The target is a DNA-packaging protein.

Target sequence: MTLEELKIRLKIPLEDTTQDEYLQVALDDAIDYVKEYCRQTFEEGLPPAVKQAVAKLIKAYQENSNIASMSMDGLSKSFFEGGTMNEVHRLLKPYRRVRFI

Starting antibody Fv, with its heavy chain (HC) and light chain (LC) each numbered sequentially: VH: EVQLQESGPSLVKPSQTLSLTCSVTGDIITLSSISWIRKFPGNKLEYMGYIYYFGLIYYHPSLKSRISITRDTSKNQHYLQLSSVTTEDTATYYCANIRRGYWGEGTLVTVSA VL: DIVLTQSPATLSVTPGDSVSLSCRASQSVGTDLHWYQQKSHESPRLLIKYASTLMSGIPSRFSGSGSGTDFTLSINSVETEDFGMYFCQQSFDLPKTFGGGTKLEIK

Structure prediction before any mutation:
């Protein structure tokens, strides 16, 4: 998943590069999260549903983090107990591999 | 320039709470995702837990009853608390961004009566 | 937990030798295996990610290979700065785990 694809999904104009550094970091971290949650590397690229989950996670975090100077621990707990994380996990569950013991 | 630095007491008594701070300088957004790792005597490394950029937290199952990982992005600081420590918790403690390969210098914490 | 077994525990060599360090996983980790170097009085340094991808700034004498359960870190023509501890780490399954390490020391 590319930064351009993320910006399109977030409805950020491609010519607006003011947040590109932050978006790239958020994208990298969200991809790591979905790989760990799904227990696979997605060697052939992220499926569209997984890309949607990545975009939702980043969008929801950015909207909640616009509250100035808040502790991330408190904000993160409220964010992850809400419906957004349920939707993210619903999109990811079909791709979650069962590991052999 | 990106730097991580652990700070806190080097000596903790059994049954007390070990508290460490990881101070982050440089690219703060890149370092929002911080892992806590400890190295026991004898070079055994343990991945204690980590916090993602978006604030989700993972704890090692063996530690989950005693561990707390938090952060304050306004202060560029991450915090580790480990309660009810024993001498088996004596180790060098690191904070790190694993994906980017940045590690703190580490701090030795000794748990001794 | 996925156990990573590194061998040998200690490897004594002369500068200029070429060496291979082994890491074996208790179950398949695909290519989700990473290699670290830790020199005395330094923090761990990421050398290789995803079995074979050399990190920026790491000398080309380092290389990694393997997949599944058997992995190798190779150092072509060891230099004096390479002596220290080497650890493998898997990120395939939680908890993430480290190997016990291989000490590379001067003969």

All structures and outcomes here come from a model's predictions of the interface, and none is measured.

The first variant carries HC L56->Y in CDR-H2 and LC G30->E in CDR-L1, and is predicted to be helpful. Glycine makes no steady contact, whereas glutamate lies against target Q40 and T41, hydrogen-bonds to T41 and forms a salt bridge with R97. The tyrosine keeps leucine's contact with target Y33 but not F80. The new polar contacts plausibly contribute, and this becomes the parent sequence.

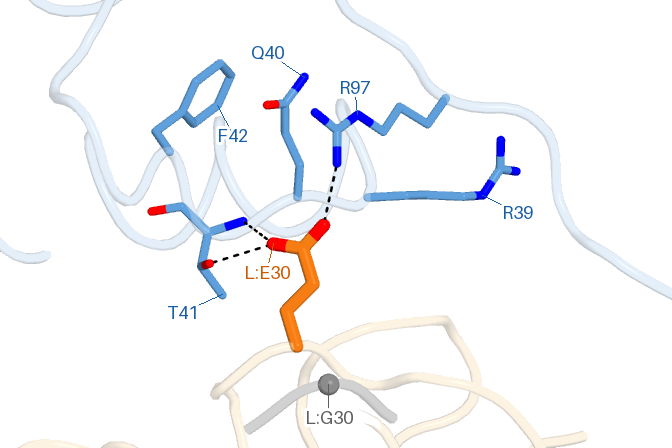
LC G30->E near target Q40, T41 and R97, with the old side chain gray, the new one orange and target residues blue. These views use one predicted model apiece and draw its polar contacts as dashes; some don't hold up in repeat predictions, and the text doesn't count them.

LC L94->D with LC K96->G, both in CDR-L3, scores far below the parent sequence. The model cannot place this variant reliably. In the parent, the LC L94 backbone hydrogen-bonds to target R99 and LC K96 pairs with target E36, a salt bridge glycine cannot make.

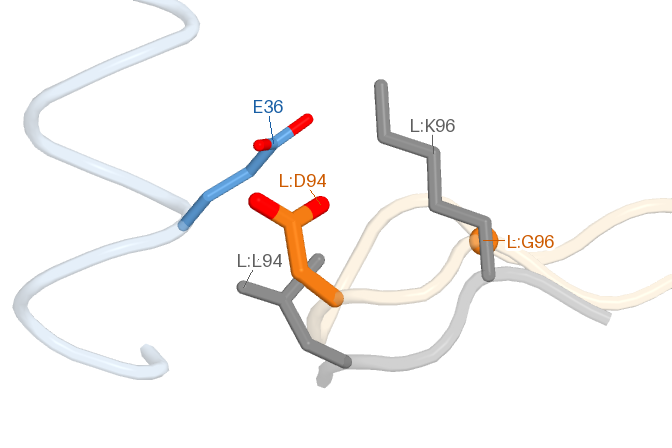
LC L94->D and LC K96->G near target E36, overlaid on the parent's pose.

HC Y52->F with HC F54->M, in CDR-H2, underperforms in silico. Phenylalanine lacks the hydroxyl that bonds to target E36. As the binder shifts, methionine leaves target Y33, L57 and Y61 for F79 and M85, retaining F80. Either loss could matter.

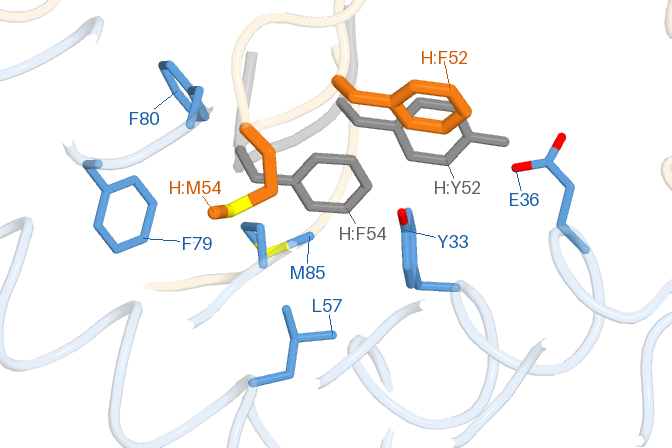
HC Y52->F and HC F54->M near target Y33, E36 and F80, with the parent overlaid on the new pose.

HC Y52->V with HC F54->Y is less likely to bind, by the model, and has no dependable pose. Valine cannot supply the bond to target E36, and the added hydroxyl at HC 54 may suit its largely hydrophobic surroundings poorly.

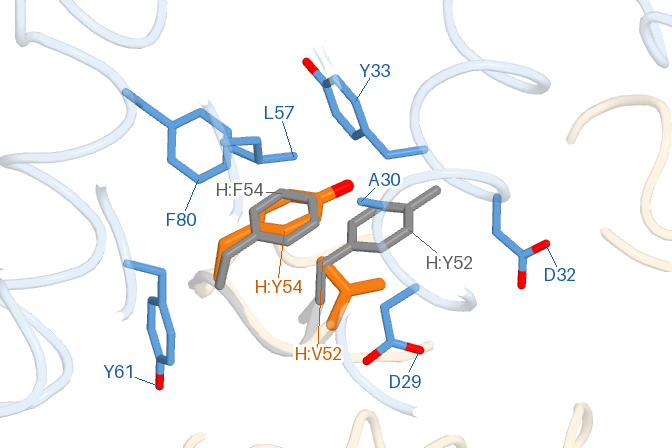
HC Y52->V and HC F54->Y near target D32, Y33, L57 and Y61.

Combining HC Y56->L and LC E30->S is predicted to be harmful. Leucine touches target Y33 and F80, but the short, neutral serine gives up Q40, T41 and R97 and only grazes E43. The binder moves, and HC R100 loses its salt bridge to target D28.

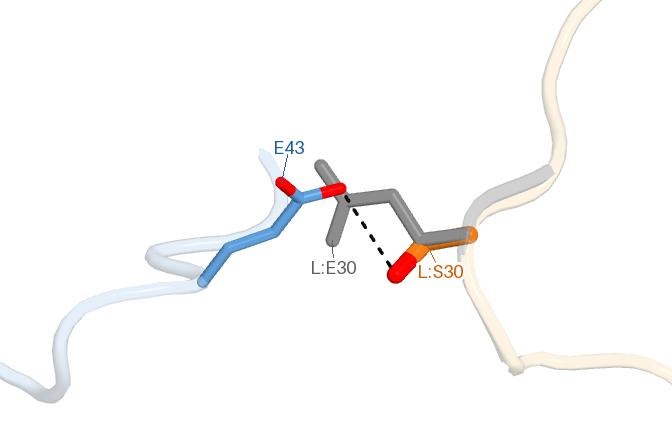
LC E30->S near target E43, with the parent overlaid on the new pose.

HC Y50->I with HC F54->W, in CDR-H2, is predicted to be harmless, with no clear gain. Isoleucine drops the hydrogen bond to target E36. Tryptophan keeps target Y33, L57 and F80, trading Y61 for D29, A30 and M85, so this patch appears to accept a larger aromatic ring. The parent sequence stays.

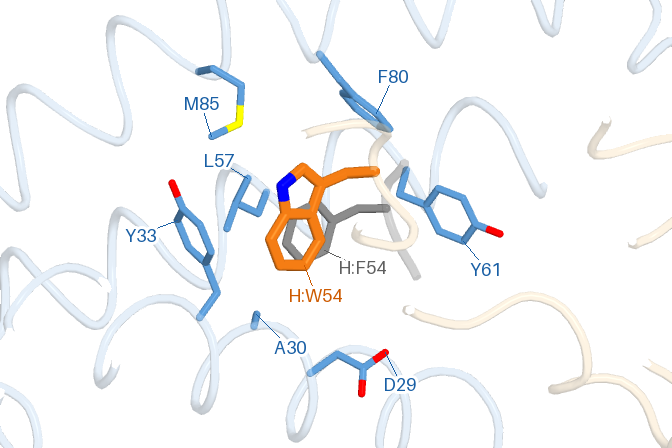
HC F54->W among target A30, Y33, L57, F80 and M85.

HC Y53->W in CDR-H2 with LC F92->D in CDR-L3 scores below the parent. In a shifted pose, tryptophan loses tyrosine's hydrogen bonds to target Y22 and D29. Aspartate gains a salt bridge with target R99 but forfeits packing against R39 and Q40, and the new pair evidently does not offset the losses.

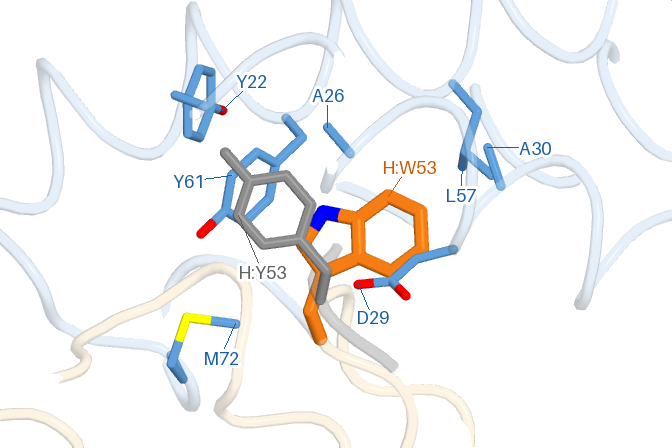
HC Y53->W near target Y22, D29, L57 and Y61.

HC D27->R in CDR-H1 with HC Y56->W performs about like the parent in silico. Arginine turns a like-charge encounter with target E21 into a salt bridge, and tryptophan extends from Y33 to M85 and H89. However, the binder shifts, costing HC Y53 its backbone bond to target D29 and HC F54 its contact with Y61. Gains and losses may cancel, and neither replacement is kept.

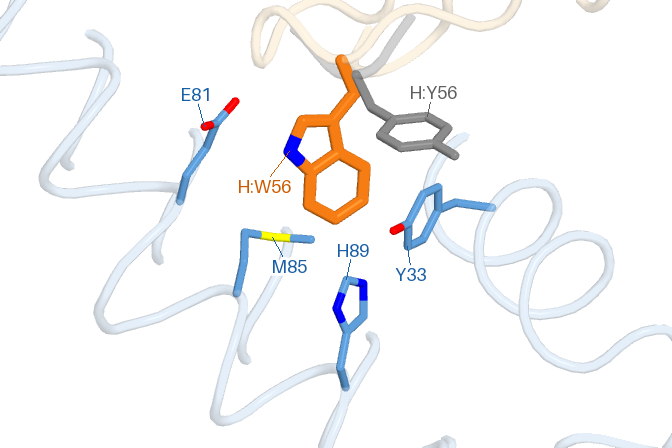
HC Y56->W near target Y33, M85 and H89, with the parent overlaid on the new pose.

With HC F54->I and LC K96->S, the model finds binding much less likely and settles on no pose. The variant removes both the ring against target Y33, L57, Y61 and F80 and the charge facing E36, so the two effects cannot be separated.

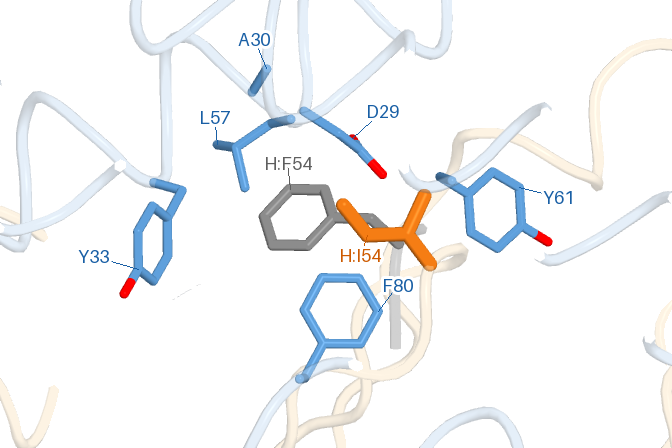
HC F54->I near target Y33, L57, Y61 and F80, overlaid on the parent's pose.

LC D93->Y with LC K96->Y underperforms in silico, leaving the placement uncertain. These CDR-L3 positions pair with target R99 and E36 in the parent, and neutral tyrosines can form neither salt bridge.

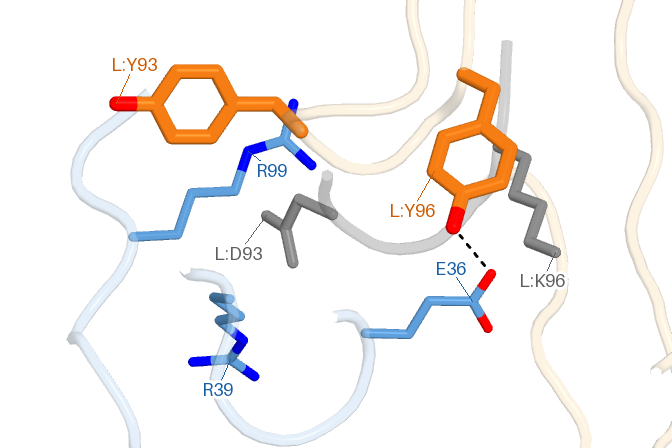
LC D93->Y and LC K96->Y near target E36, R39 and R99.

HC F54->R with LC D32->E in CDR-L1 is predicted to be very harmful. No trustworthy pose emerges. Putting a charge against the patch around target L57 and F80 is a likely cost, though lengthening the LC side chain beside target T41 may also contribute.

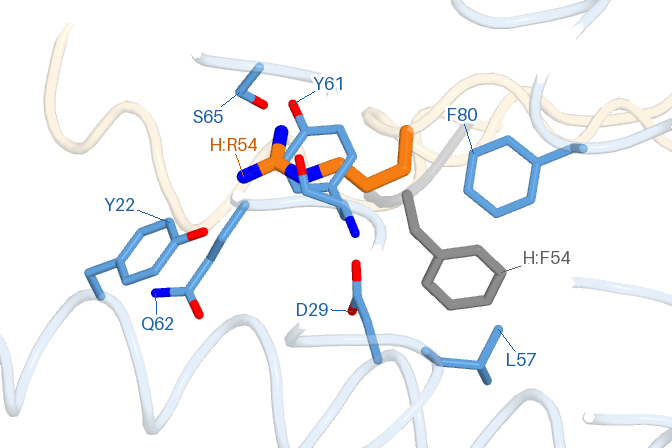
HC F54->R near target L57, Y61 and F80, overlaid on the parent's pose.

HC I29->L in CDR-H1 with HC R100->F in CDR-H3 scores level with the parent and is not retained. Packing on target E21, Y22 and V25 disappears, as does the salt bridge to D28, and neither new residue makes steady contact. These interactions seem dispensable here.

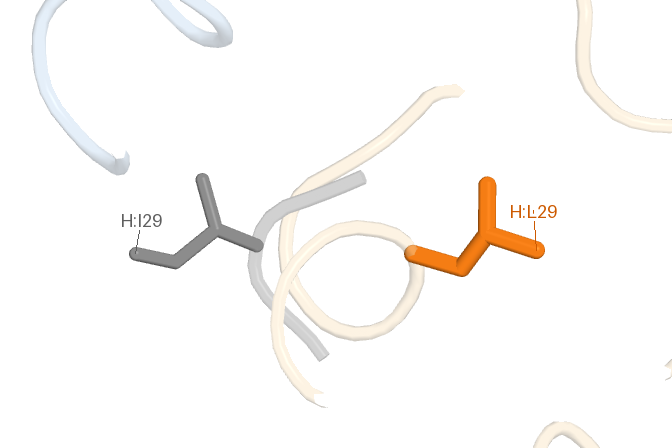
HC I29->L, with the parent overlaid on the new pose and no target residue near enough to draw.

HC Y53->V with HC R99->E in CDR-H3 is less likely to bind, by the model. The pose changes, and the small valine touches only target Y61, losing Y22, A26 and D29. Glutamate breaks the salt bridge to target D32 and sits near E36, where repulsion is expected.

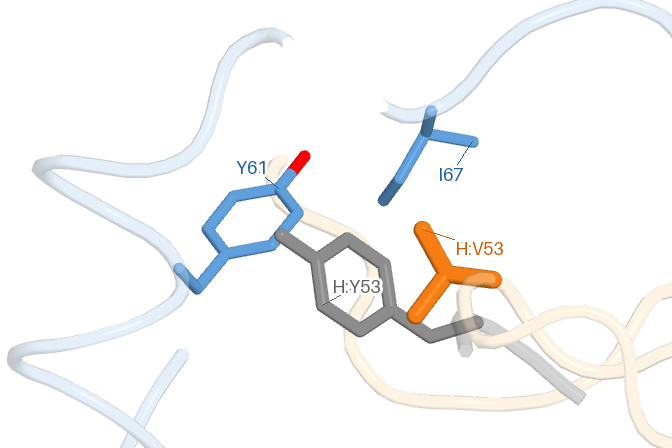
HC Y53->V near target Y61 and I67, with the parent overlaid on the new pose.

HC Y59->T in CDR-H2 with LC E30->D scores below the parent. Neither residue at HC 59 makes steady contact. Aspartate still pairs with target R97 but loses the Q40 contact and the hydrogen bonds to T41. This suggests that glutamate's length matters, although an indirect HC effect remains possible.

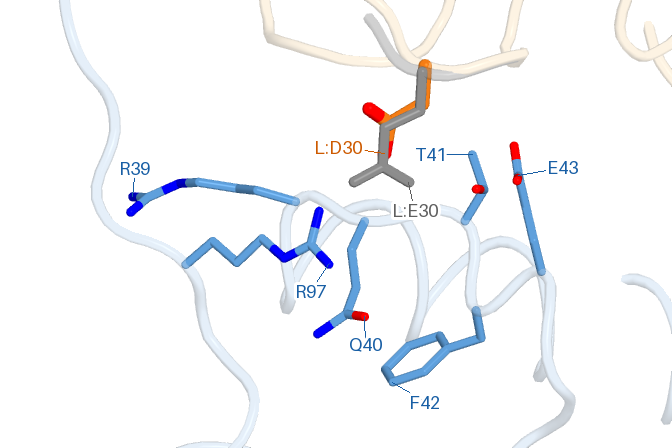
LC E30->D near target Q40, T41 and R97.

LC T31->N in CDR-L1 with LC Y50->P in CDR-L2 outperforms the parent in silico. Asparagine touches and hydrogen-bonds to target E43 as threonine does, while proline gives up a hydrogen bond to target D32. HC Y53 gains contact with target V25, but the contacts do not really explain the improvement. Both replacements enter the parent sequence.

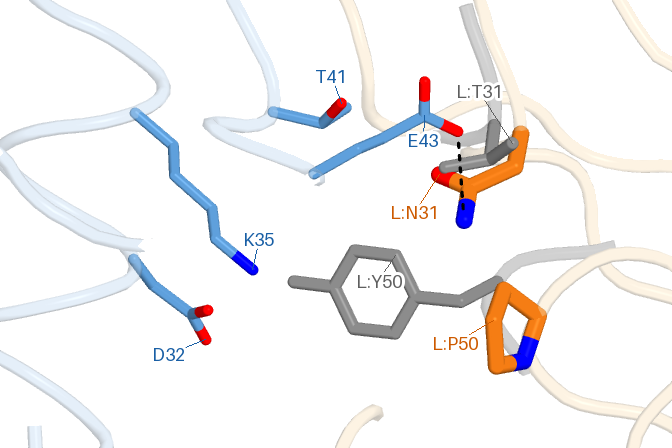
LC T31->N and LC Y50->P near target D32, K35 and E43.

HC Y56->L with LC N31->D is predicted to be harmful. Leucine contacts target Y33 and F80, as tyrosine does in this parent. Aspartate swaps the hydrogen bond to target E43 for a like-charge encounter, a plausible cost. The binder also shifts, and HC Y50 and HC Y52 no longer pack against target E36.

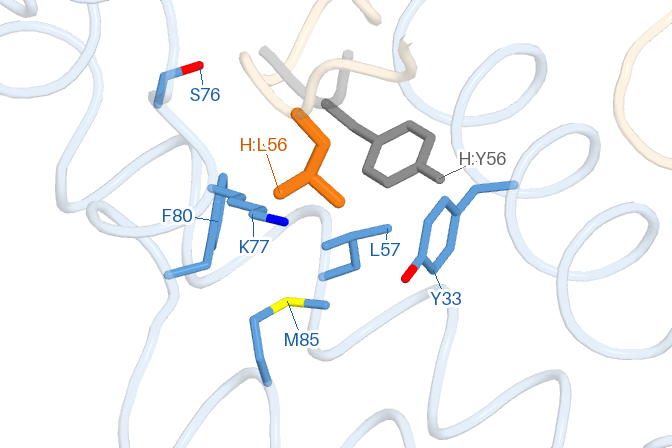
HC Y56->L near target Y33, L57 and F80.

HC G55->K with HC Y56->W, in CDR-H2, underperforms badly in silico. Where glycine only brushes target S76 and F80, lysine bridges to E81. The binder is displaced, tryptophan leaves target Y33 and F80 for M85 and H89, and HC Y50 loses its bond to E36. Since this tryptophan is tolerated in an earlier variant, the lysine or the combination is the likelier cause.

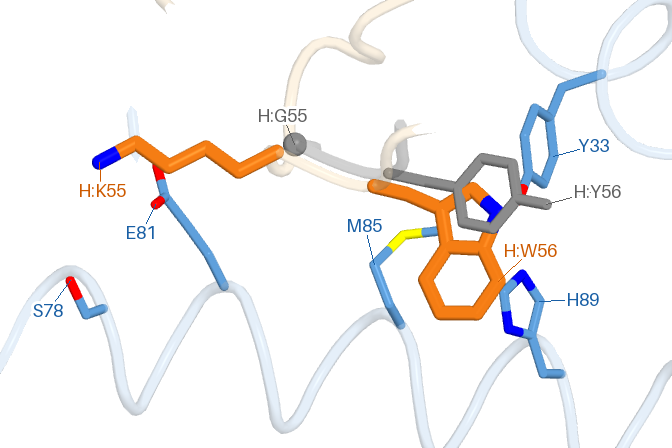
HC G55->K and HC Y56->W near target E81, M85 and H89, with the parent overlaid on the new pose.

HC Y50->R with LC F92->L is more likely to bind, by the model. Tyrosine's hydrogen bond to target E36 gives way to salt bridges with D29, D32 and E36, a good match for this acidic helix face. Leucine keeps target R39 and Q40 while releasing T41, and neighboring LC D93 gains packing on target R39 and R99. The arginine is an appealing explanation but is not tested alone. Both replacements are kept.

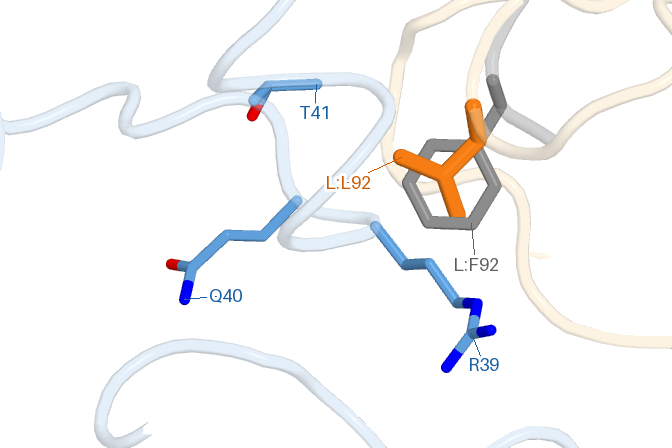
LC F92->L near target R39, Q40 and T41.

This variant is the best overall, scoring far above the start with a confidently predicted interface. It carries HC Y50->R, HC L56->Y, LC G30->E, LC T31->N, LC Y50->P and LC F92->L.

Final sequence: VH: EVQLQESGPSLVKPSQTLSLTCSVTGDIITLSSISWIRKFPGNKLEYMGRIYYFGYIYYHPSLKSRISITRDTSKNQHYLQLSSVTTEDTATYYCANIRRGYWGEGTLVTVSA VL: DIVLTQSPATLSVTPGDSVSLSCRASQSVENDLHWYQQKSHESPRLLIKPASTLMSGIPSRFSGSGSGTDFTLSINSVETEDFGMYFCQQSLDLPKTFGGGTKLEIK

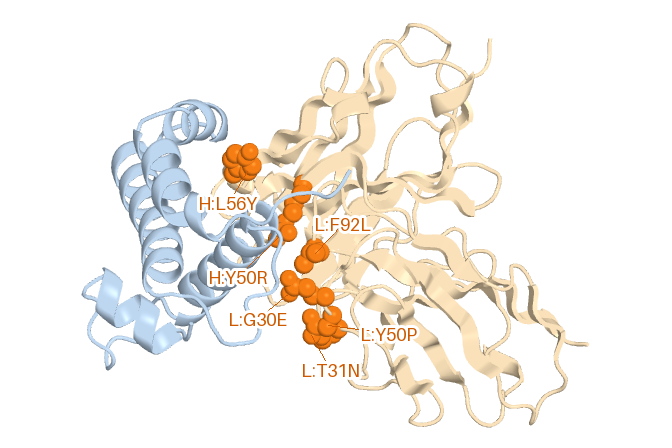
The final complex, with the target pale blue, the binder pale orange and side chains that differ from the start as orange spheres.

The predictions favor positive charge and hydrogen-bond donors against the target's acidic D29, D32 and E36, supplied by HC R50, HC R99, LC K96 and HC Y52. Beside these, they favor aromatic packing: phenylalanine or tryptophan at HC 54 against target Y33, L57 and F80, and tyrosines at HC 53 and HC 56. Along the target's loops, they favor glutamate at LC 30 reaching T41, a neutral donor at LC 31 for E43, a hydrophobic side chain at LC 92 against R39 and Q40, and aspartate at LC 93 for R39 and R99.

Because every variant changes two residues, these preferences are inferences. The predictions argue against removing LC K96, shortening LC E30, placing a charged or non-aromatic residue at HC 54, and setting acids beside target E36 or E43. They also disfavor gaining a salt bridge at the price of established packing and hydrogen bonds.